User: The target is the carboxypeptidase regulatory-like domain-containing protein from unclassified Roseateles.

Target sequence: MRQNAAILALALMPMTVHAKCGELTYLLEGQIEDRSGRPAAGALVGASWMEGGQPAGPAIAVADRAGRYRLSVQFRPNDDMPLQGEACADRLDRVGVVAYLGRQRSTPIQVSISGIRQQLPKLRIDGASVSP

Starting binder: DDDDKFFKLAQIVAKKKQDIQQKLYRKLSKYANKNGNPIEIFEIFMEVINDKFNKLEEKYTELPDDDDDDDDD

Computed backbone of the complex, before any changes:
Amino acid sequence: MRQNAAILALALMPMTVHAKCGELTYLLEGQIEDRSGRPAAGALVGASWMEGGQPAGPAIAVADRAGRYRLSVQFRPNDDMPLQGEACADRLDRVGVVAYLGRQRSTPIQVSISGIRQQLPKLRIDGASVSP
Amino acid sequence: DDDDKFFKLAQIVAKKKQDIQQKLYRKLSKYANKNGNPIEIFEIFMEVINDKFNKLEEKYTELPDDDDDDDDD
Repeated sequence: MRQNAAILALALMPMTVHAKCGELTYLLEGQIEDRSGRPAAGALVGASWMEGGQPAGPAIAVADRAGRYRLSVQFRPNDDMPLQGEACADRLDRVGVVAYLGRQRSTPIQVSISGIRQQLPKLRIDGASVSP
Repeated sequence: DDDDKFFKLAQIVAKKKQDIQQKLYRKLSKYANKNGNPIEIFEIFMEVINDKFNKLEEKYTELPDDDDDDDDD
């Protein structure tokens, strides 16, 4: 019965080939310390990244009593591909991360991402936030 | 035990408006790509989010303990 679907399949194939890429969930973990090197319990952590040349985020987390946090980054691969049949090969490459504890913050860092689950460099709360 | 409730509540509050904040951040960043620096927009956005988070923390620590009458002496 699908033999005469060649005409209908041509009409439907562009939609199948052009299906949107699914989101990828990255789990990024790390630890925050205060200026004294103690766990920064309750610190607010934010991350930003790029999707198709556009900024994305922020992803938000709060550090636990041990100063540990987990960021869940929902990354949307770029699906602006040439013509047809393109794999969704785009991946999260880098994230910018900053942490706050009260009115203080860390120096923002940029981190290269190489896996779906990754440990980020330790952050230290070392400056005043620039709050208006 | 009360510390555990606070940290869980803080995480819920931090995530409660996250989809709205992400939509707004994406719109502001699109305009900034035309006219400005998107990295500055991220830092400004995080400063605003942190200020609201701190105000919510102060509000929760300011409330009397509902089940707990000991003063903190």

Reply: Every structure and outcome here reflects how a predictive model sees the interface, not a laboratory measurement.

User: What does A14->L/P64->V do to the starting binder?

Reply: Predicted binding is much stronger, and this variant becomes the reference, the design that further substitutions build on. In binder helix 1, A14 only grazes target L44, I60 and V62, whereas the longer leucine settles against I60. Binder position 64, in helix 2, makes no lasting target contact either way. Better hydrophobic packing may help, as may removing a proline from a helix, but the effects cannot be separated.

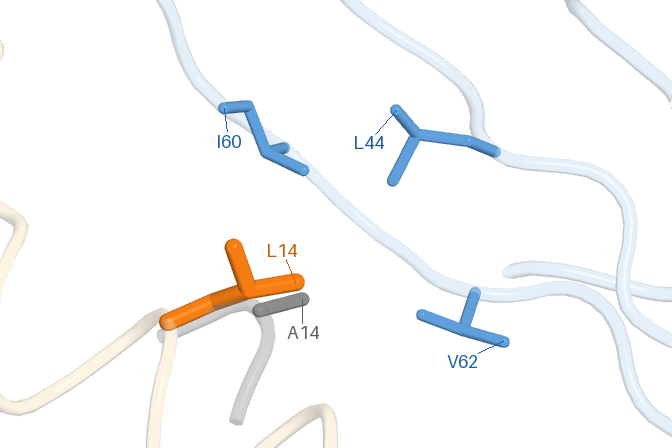
A14->L beside target L44, I60 and V62, with the old side chain gray, the new one orange and target residues blue. Each close-up shows one of several predicted models, with close polar atoms joined by dashes; only those that persist from model to model count as bonds in the text.

User: How about Q11->N/E47->D?

Reply: The pair is predicted to be advantageous, and both substitutions join the reference. Each shortens a side chain while keeping its chemistry. Binder N11, like Q11, touches target V62 and hydrogen-bonds to its backbone. In helix 2, E47 rests against target Y100 and V130, while D47 forms hydrogen bonds with Y100 and a salt bridge with target R105. The shorter acid may be better placed for these partners, though it is not tested alone.

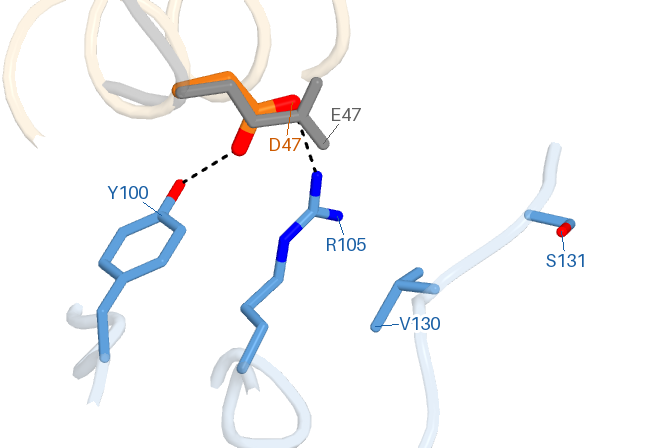
E47->D with target Y100, R105 and V130.

User: What happens with S29->H/E43->I?

Reply: It outperforms the reference in silico, so both changes carry forward. Binder position 29 touches target P55 before and after. At binder position 43, isoleucine gives up the glutamate's salt bridge to target R105 but lies against target V98, R105 and P108. Binder R26 also loses its salt bridge to target E51. Covering the nonpolar patch plausibly outweighs those losses, although the histidine may contribute too.

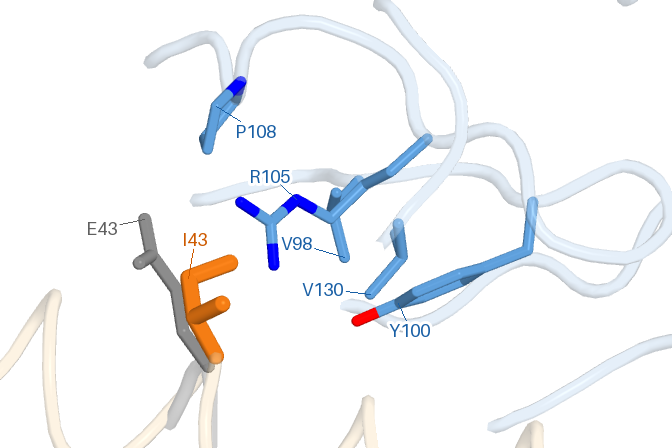
E43->I near target V98, R105 and P108.

User: And L14->Y/F42->Y?

Reply: Predicted binding is far weaker, and the reference stays. There, binder L14 meets target I60, and F42 in helix 2 lies across target G46, A47, S48, G96 and V98. The variant cannot be placed reliably on the target, so its contacts are unknown. Burying a hydroxyl at either position could be costly, but that is conjecture.

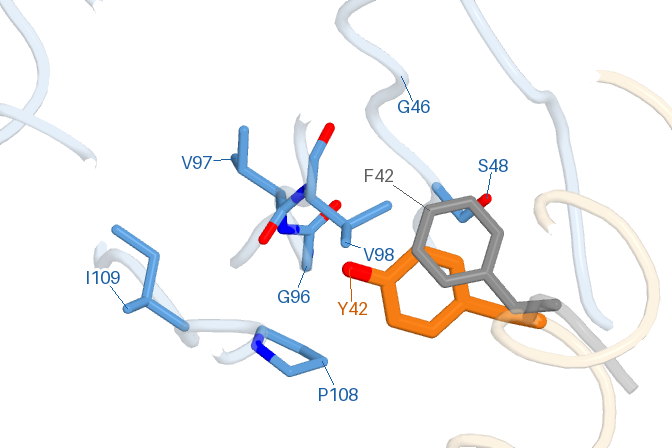
F42->Y among target G46, S48, G96 and V98.

User: What does H29->V do?

Reply: It is predicted to be tolerated, with no clear gain, so H29 remains. Valine touches target P55 from helix 1, just as histidine and serine do. That contact does not seem to demand a particular chemistry.

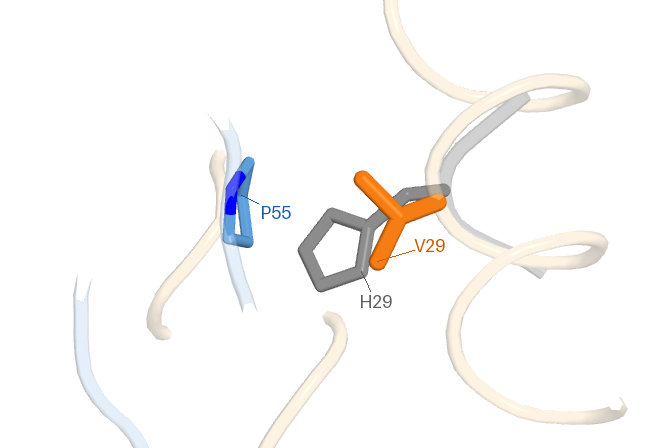
H29->V next to target P55.

User: How does F42->V/I49->S fare?

Reply: This variant underperforms badly in silico and is dropped. Both substitutions shrink hydrophobic side chains in helix 2: F42 covers the target strands around G46 and G96, and I49 meets target I60. No dependable binding arrangement emerges for the variant. Lost nonpolar packing is a likely cause, with each substitution's share unknown.

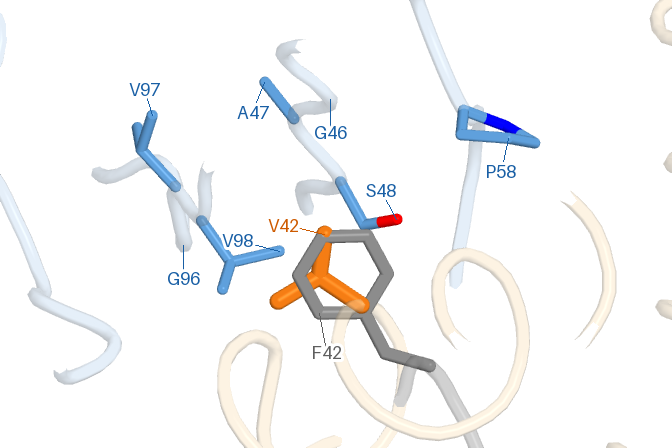
F42->V with target G46, A47, S48, G96 and V98.

User: What about F7->Y/L14->I?

Reply: Predicted binding is essentially unchanged, and neither is adopted. Binder Y7 lies against target A41, G42, V62 and D64, as F7 does, while binder I14 keeps the contact with target I60. These helix 1 sites apparently accept close chemical relatives.

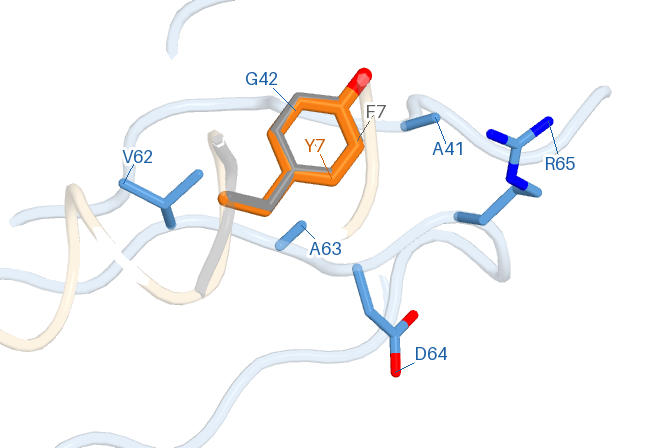
F7->Y beside target A41, G42, V62 and D64.

User: What comes of N54->I?

Reply: It performs on a par with the reference in silico, so N54 stays. This helix 2 asparagine touches target G102 and hydrogen-bonds to its backbone. Isoleucine cannot make that bond but contacts both G102 and neighboring R103, which may be an even trade.

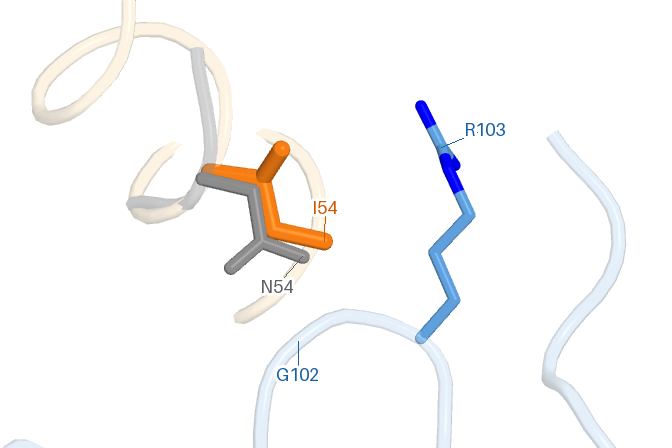
N54->I with target G102 and R103.

User: And F42->P?

Reply: The substitution is predicted to be severely damaging and is not kept. The ring that covers target G46, A47, S48, G96 and V98 is gone, and the binder has no trustworthy placement. Binder position 42 alone is responsible here, but proline also lacks the backbone NH that a helix uses for hydrogen bonding, so distortion of helix 2 may add to the lost packing.

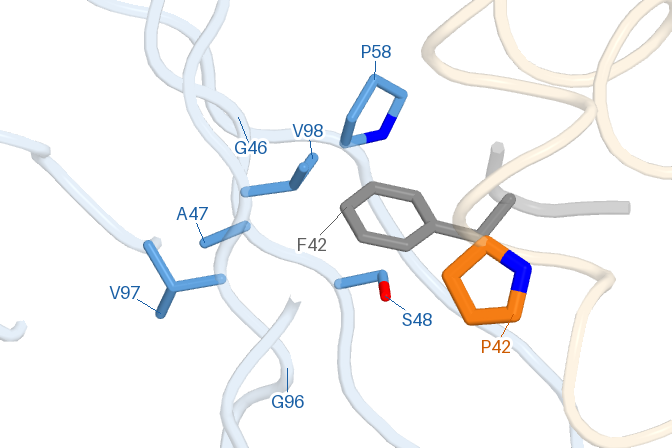
F42->P among target G46, A47, S48, G96 and V98.

User: What is the result of F7->Q/F42->L?

Reply: Predicted binding is much weaker, leaving the reference as it is. Binder Q7 holds none of the phenylalanine's contacts with target A41, G42, V62 and D64. Binder L42 keeps the partners of F42 and adds target V97. The binder also shifts, and its N11 loses the hydrogen bond to target V62. This suggests that a polar residue at position 7 loosens helix 1, though leucine may also be a poor stand-in for a flat ring.

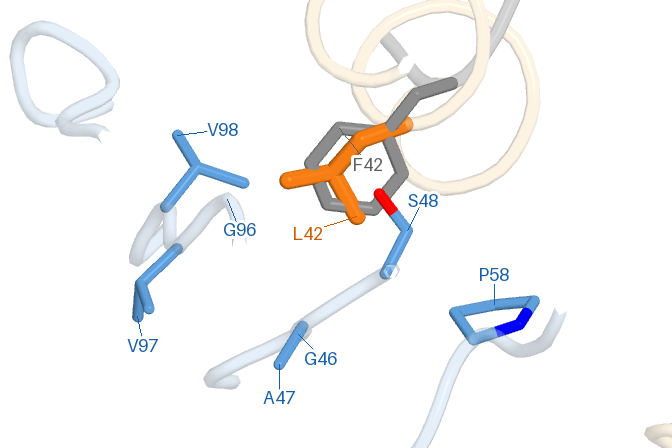
F42->L with target G46, S48, G96, V97 and V98.

User: How does F7->N/F53->Y compare?

Reply: It underperforms in silico and is set aside. Of the target residues that binder F7 covers, N7 reaches only V62. In helix 2, Y53 preserves the phenylalanine's packing against target L44 and V62 and adds a hydrogen bond to the backbone of target G42. Reduced coverage at binder position 7 seems the likelier cause, but a cost from the tyrosine cannot be excluded.

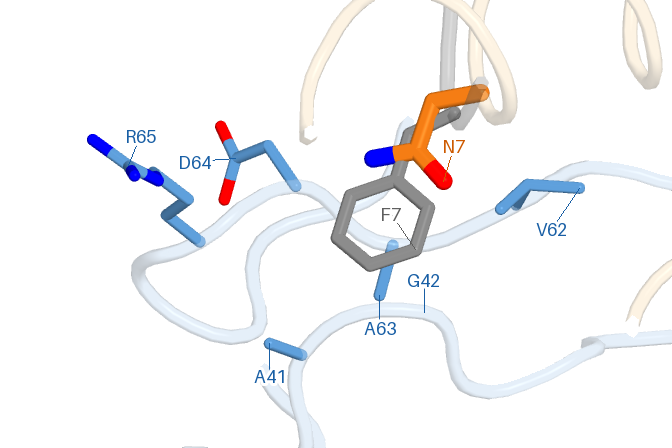
F7->N near target A41, G42, V62 and D64.

User: What about I39->L/I43->V?

Reply: The pair is predicted to be tolerated without benefit, so both isoleucines stay in helix 2. The smaller V43 loses target V98 while retaining target R105 and P108. Binder L39 reaches P108 too, whereas I39 has no persistent target contact. The added packing may offset what is lost.

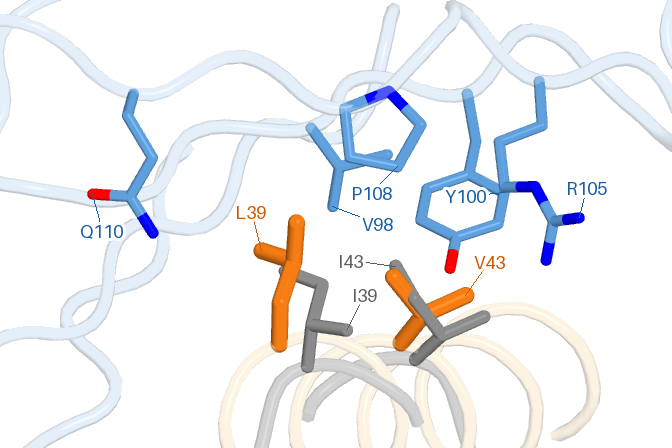
I39->L/I43->V with target V98, R105 and P108.

User: What does D4->E do?

Reply: Predicted binding stays about level, and D4 is retained. Near the start of helix 1, the aspartate rests against target R65, while glutamate only brushes target D64 and R65. The charge is conserved, and this peripheral packing appears to matter little.

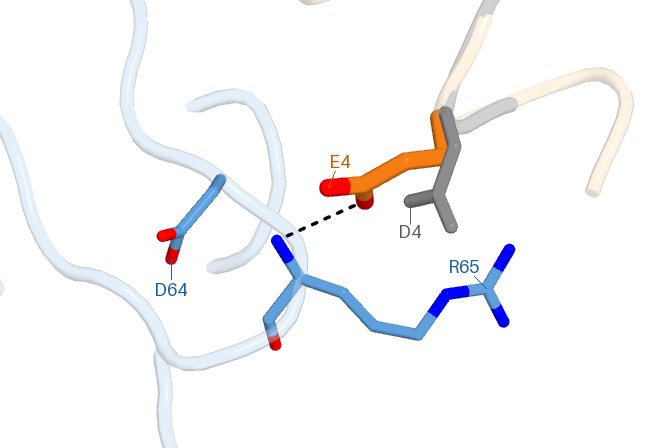
D4->E beside target D64 and R65.

User: And F7->I?

Reply: It roughly matches the reference in silico and does not replace it. Isoleucine loses target A41 but still covers target G42, V62 and D64. Binder position 7 therefore seems not to need an aromatic ring. Together with the glutamine and asparagine variants, this points to hydrophobic bulk as the useful property.

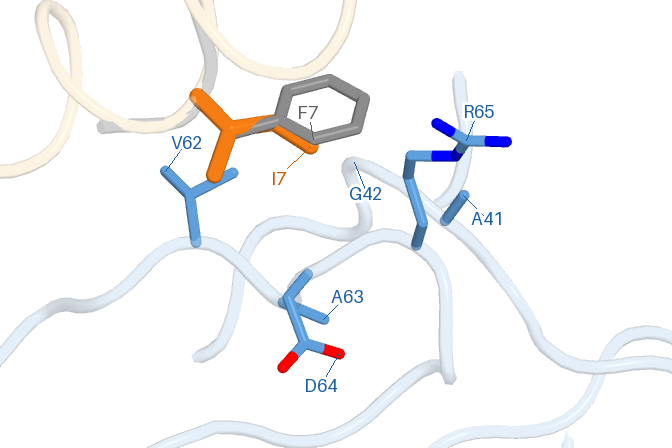
F7->I with target A41, G42, V62 and D64.

User: How does F7->L/F42->W turn out?

Reply: This combination is predicted to be highly damaging and is discarded. Binder L7 keeps target G42 and D64 but loses A41 and V62. Binder W42 loses target G46 and extends to target V97 and P108. The larger ring may fit poorly where phenylalanine lies close to the strands. Still, leucine lacks the V62 contact that the tolerated isoleucine keeps, so either substitution could be at fault.

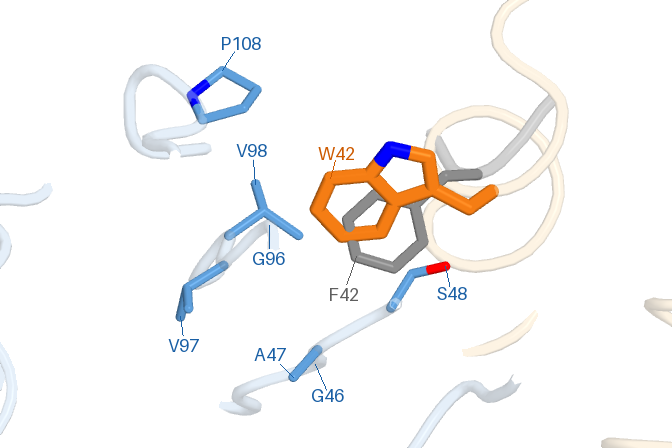
F42->W among target G46, S48, V97, V98 and P108.

User: What happens with L14->F/Y25->F?

Reply: There is no appreciable change in predicted binding, and the reference stands. Binder F14 spreads beyond target I60 onto L44 and V62. Binder F25, also in helix 1, keeps the tyrosine's contacts with target S48, A56, G57 and P58 and adds P55. The hydroxyl looks dispensable in this pairing, and the contacts do not explain why broader packing brings no gain.

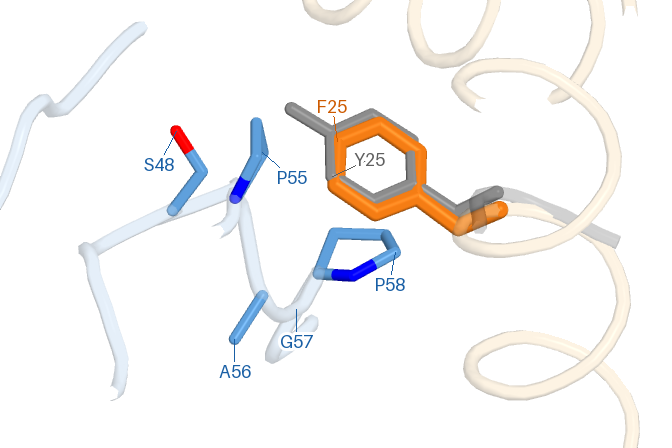
Y25->F beside target S48, P55, A56, G57 and P58.

User: What about Y25->A?

Reply: Predicted binding is weaker, so Y25 stays. The tyrosine spans target S48, A56, G57 and P58, whereas alanine scarcely reaches G57 and P58. Since the variant carrying phenylalanine here holds level, the ring is probably what counts, offering a broad face to these compact target residues.

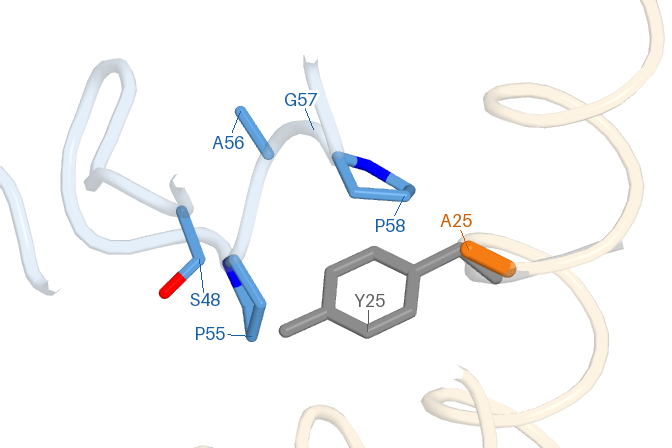
Y25->A with target S48, A56, G57 and P58.

User: And Q21->I?

Reply: It outperforms the reference in silico and takes its place. In helix 1, Q21 only skims target P58 and I60, while isoleucine sits against P58. A branched hydrocarbon probably suits the nonpolar proline ring better than a flexible amide does.

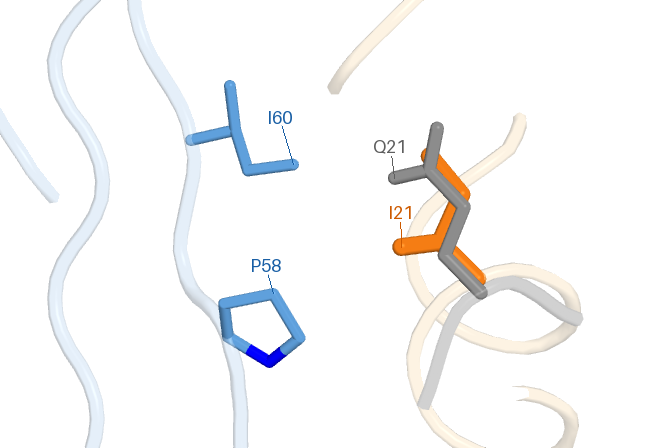
Q21->I near target P58 and I60.

User: Which design is best overall?

Reply: The best carries Q11->N/A14->L/Q21->I/S29->H/E43->I/E47->D/P64->V. Its predicted binding is much stronger than that of the starting binder, and its interface is modelled with confidence.

Final binder: DDDDKFFKLANIVLKKKQDIIQKLYRKLHKYANKNGNPIEIFIIFMDVINDKFNKLEEKYTELVDDDDDDDDD

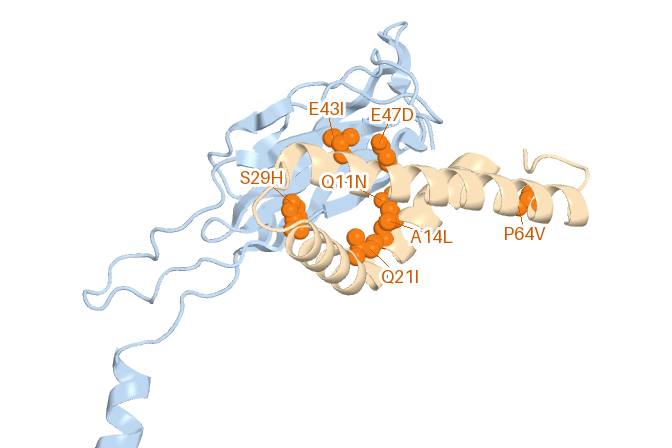
The whole final complex, with the target pale blue, the binder pale orange and side chains that differ from the start as orange spheres.

User: What does this target want from a binder?

Reply: The predictions favor two helices laying hydrophobic side chains across the target's strands. At the center, they favor phenylalanine at binder position 42, over target G46, A47, S48, G96 and V98. Every variant replacing it fares far worse, though only proline is tested alone. Nearby, binder F45, M46, I49 and F53 cover a nonpolar surface including target L44, P58, I60 and V62, but their individual importance is untested.

Along helix 1, the predictions favor phenylalanine, tyrosine or isoleucine at position 7, leucine, isoleucine or phenylalanine at 14 against target I60, isoleucine at 21 against target P58, and an aromatic ring at 25. In helix 2, a branched hydrophobic residue at 43 appears to suit the patch around target P108.

The favored design keeps polar side chains where they find partners: binder N11 at the backbone of target V62, binder D47 at target Y100 and R105, and binder N50 at the backbone of target G102. Binder positions 4, 29, 39 and 54 each tolerate the alternative examined.

The predictions argue against proline at binder position 42 and alanine at 25. With less certainty, because the evidence comes from paired substitutions, they also disfavor other replacements of F42, polar amides at 7, tyrosine at 14 and serine at 49.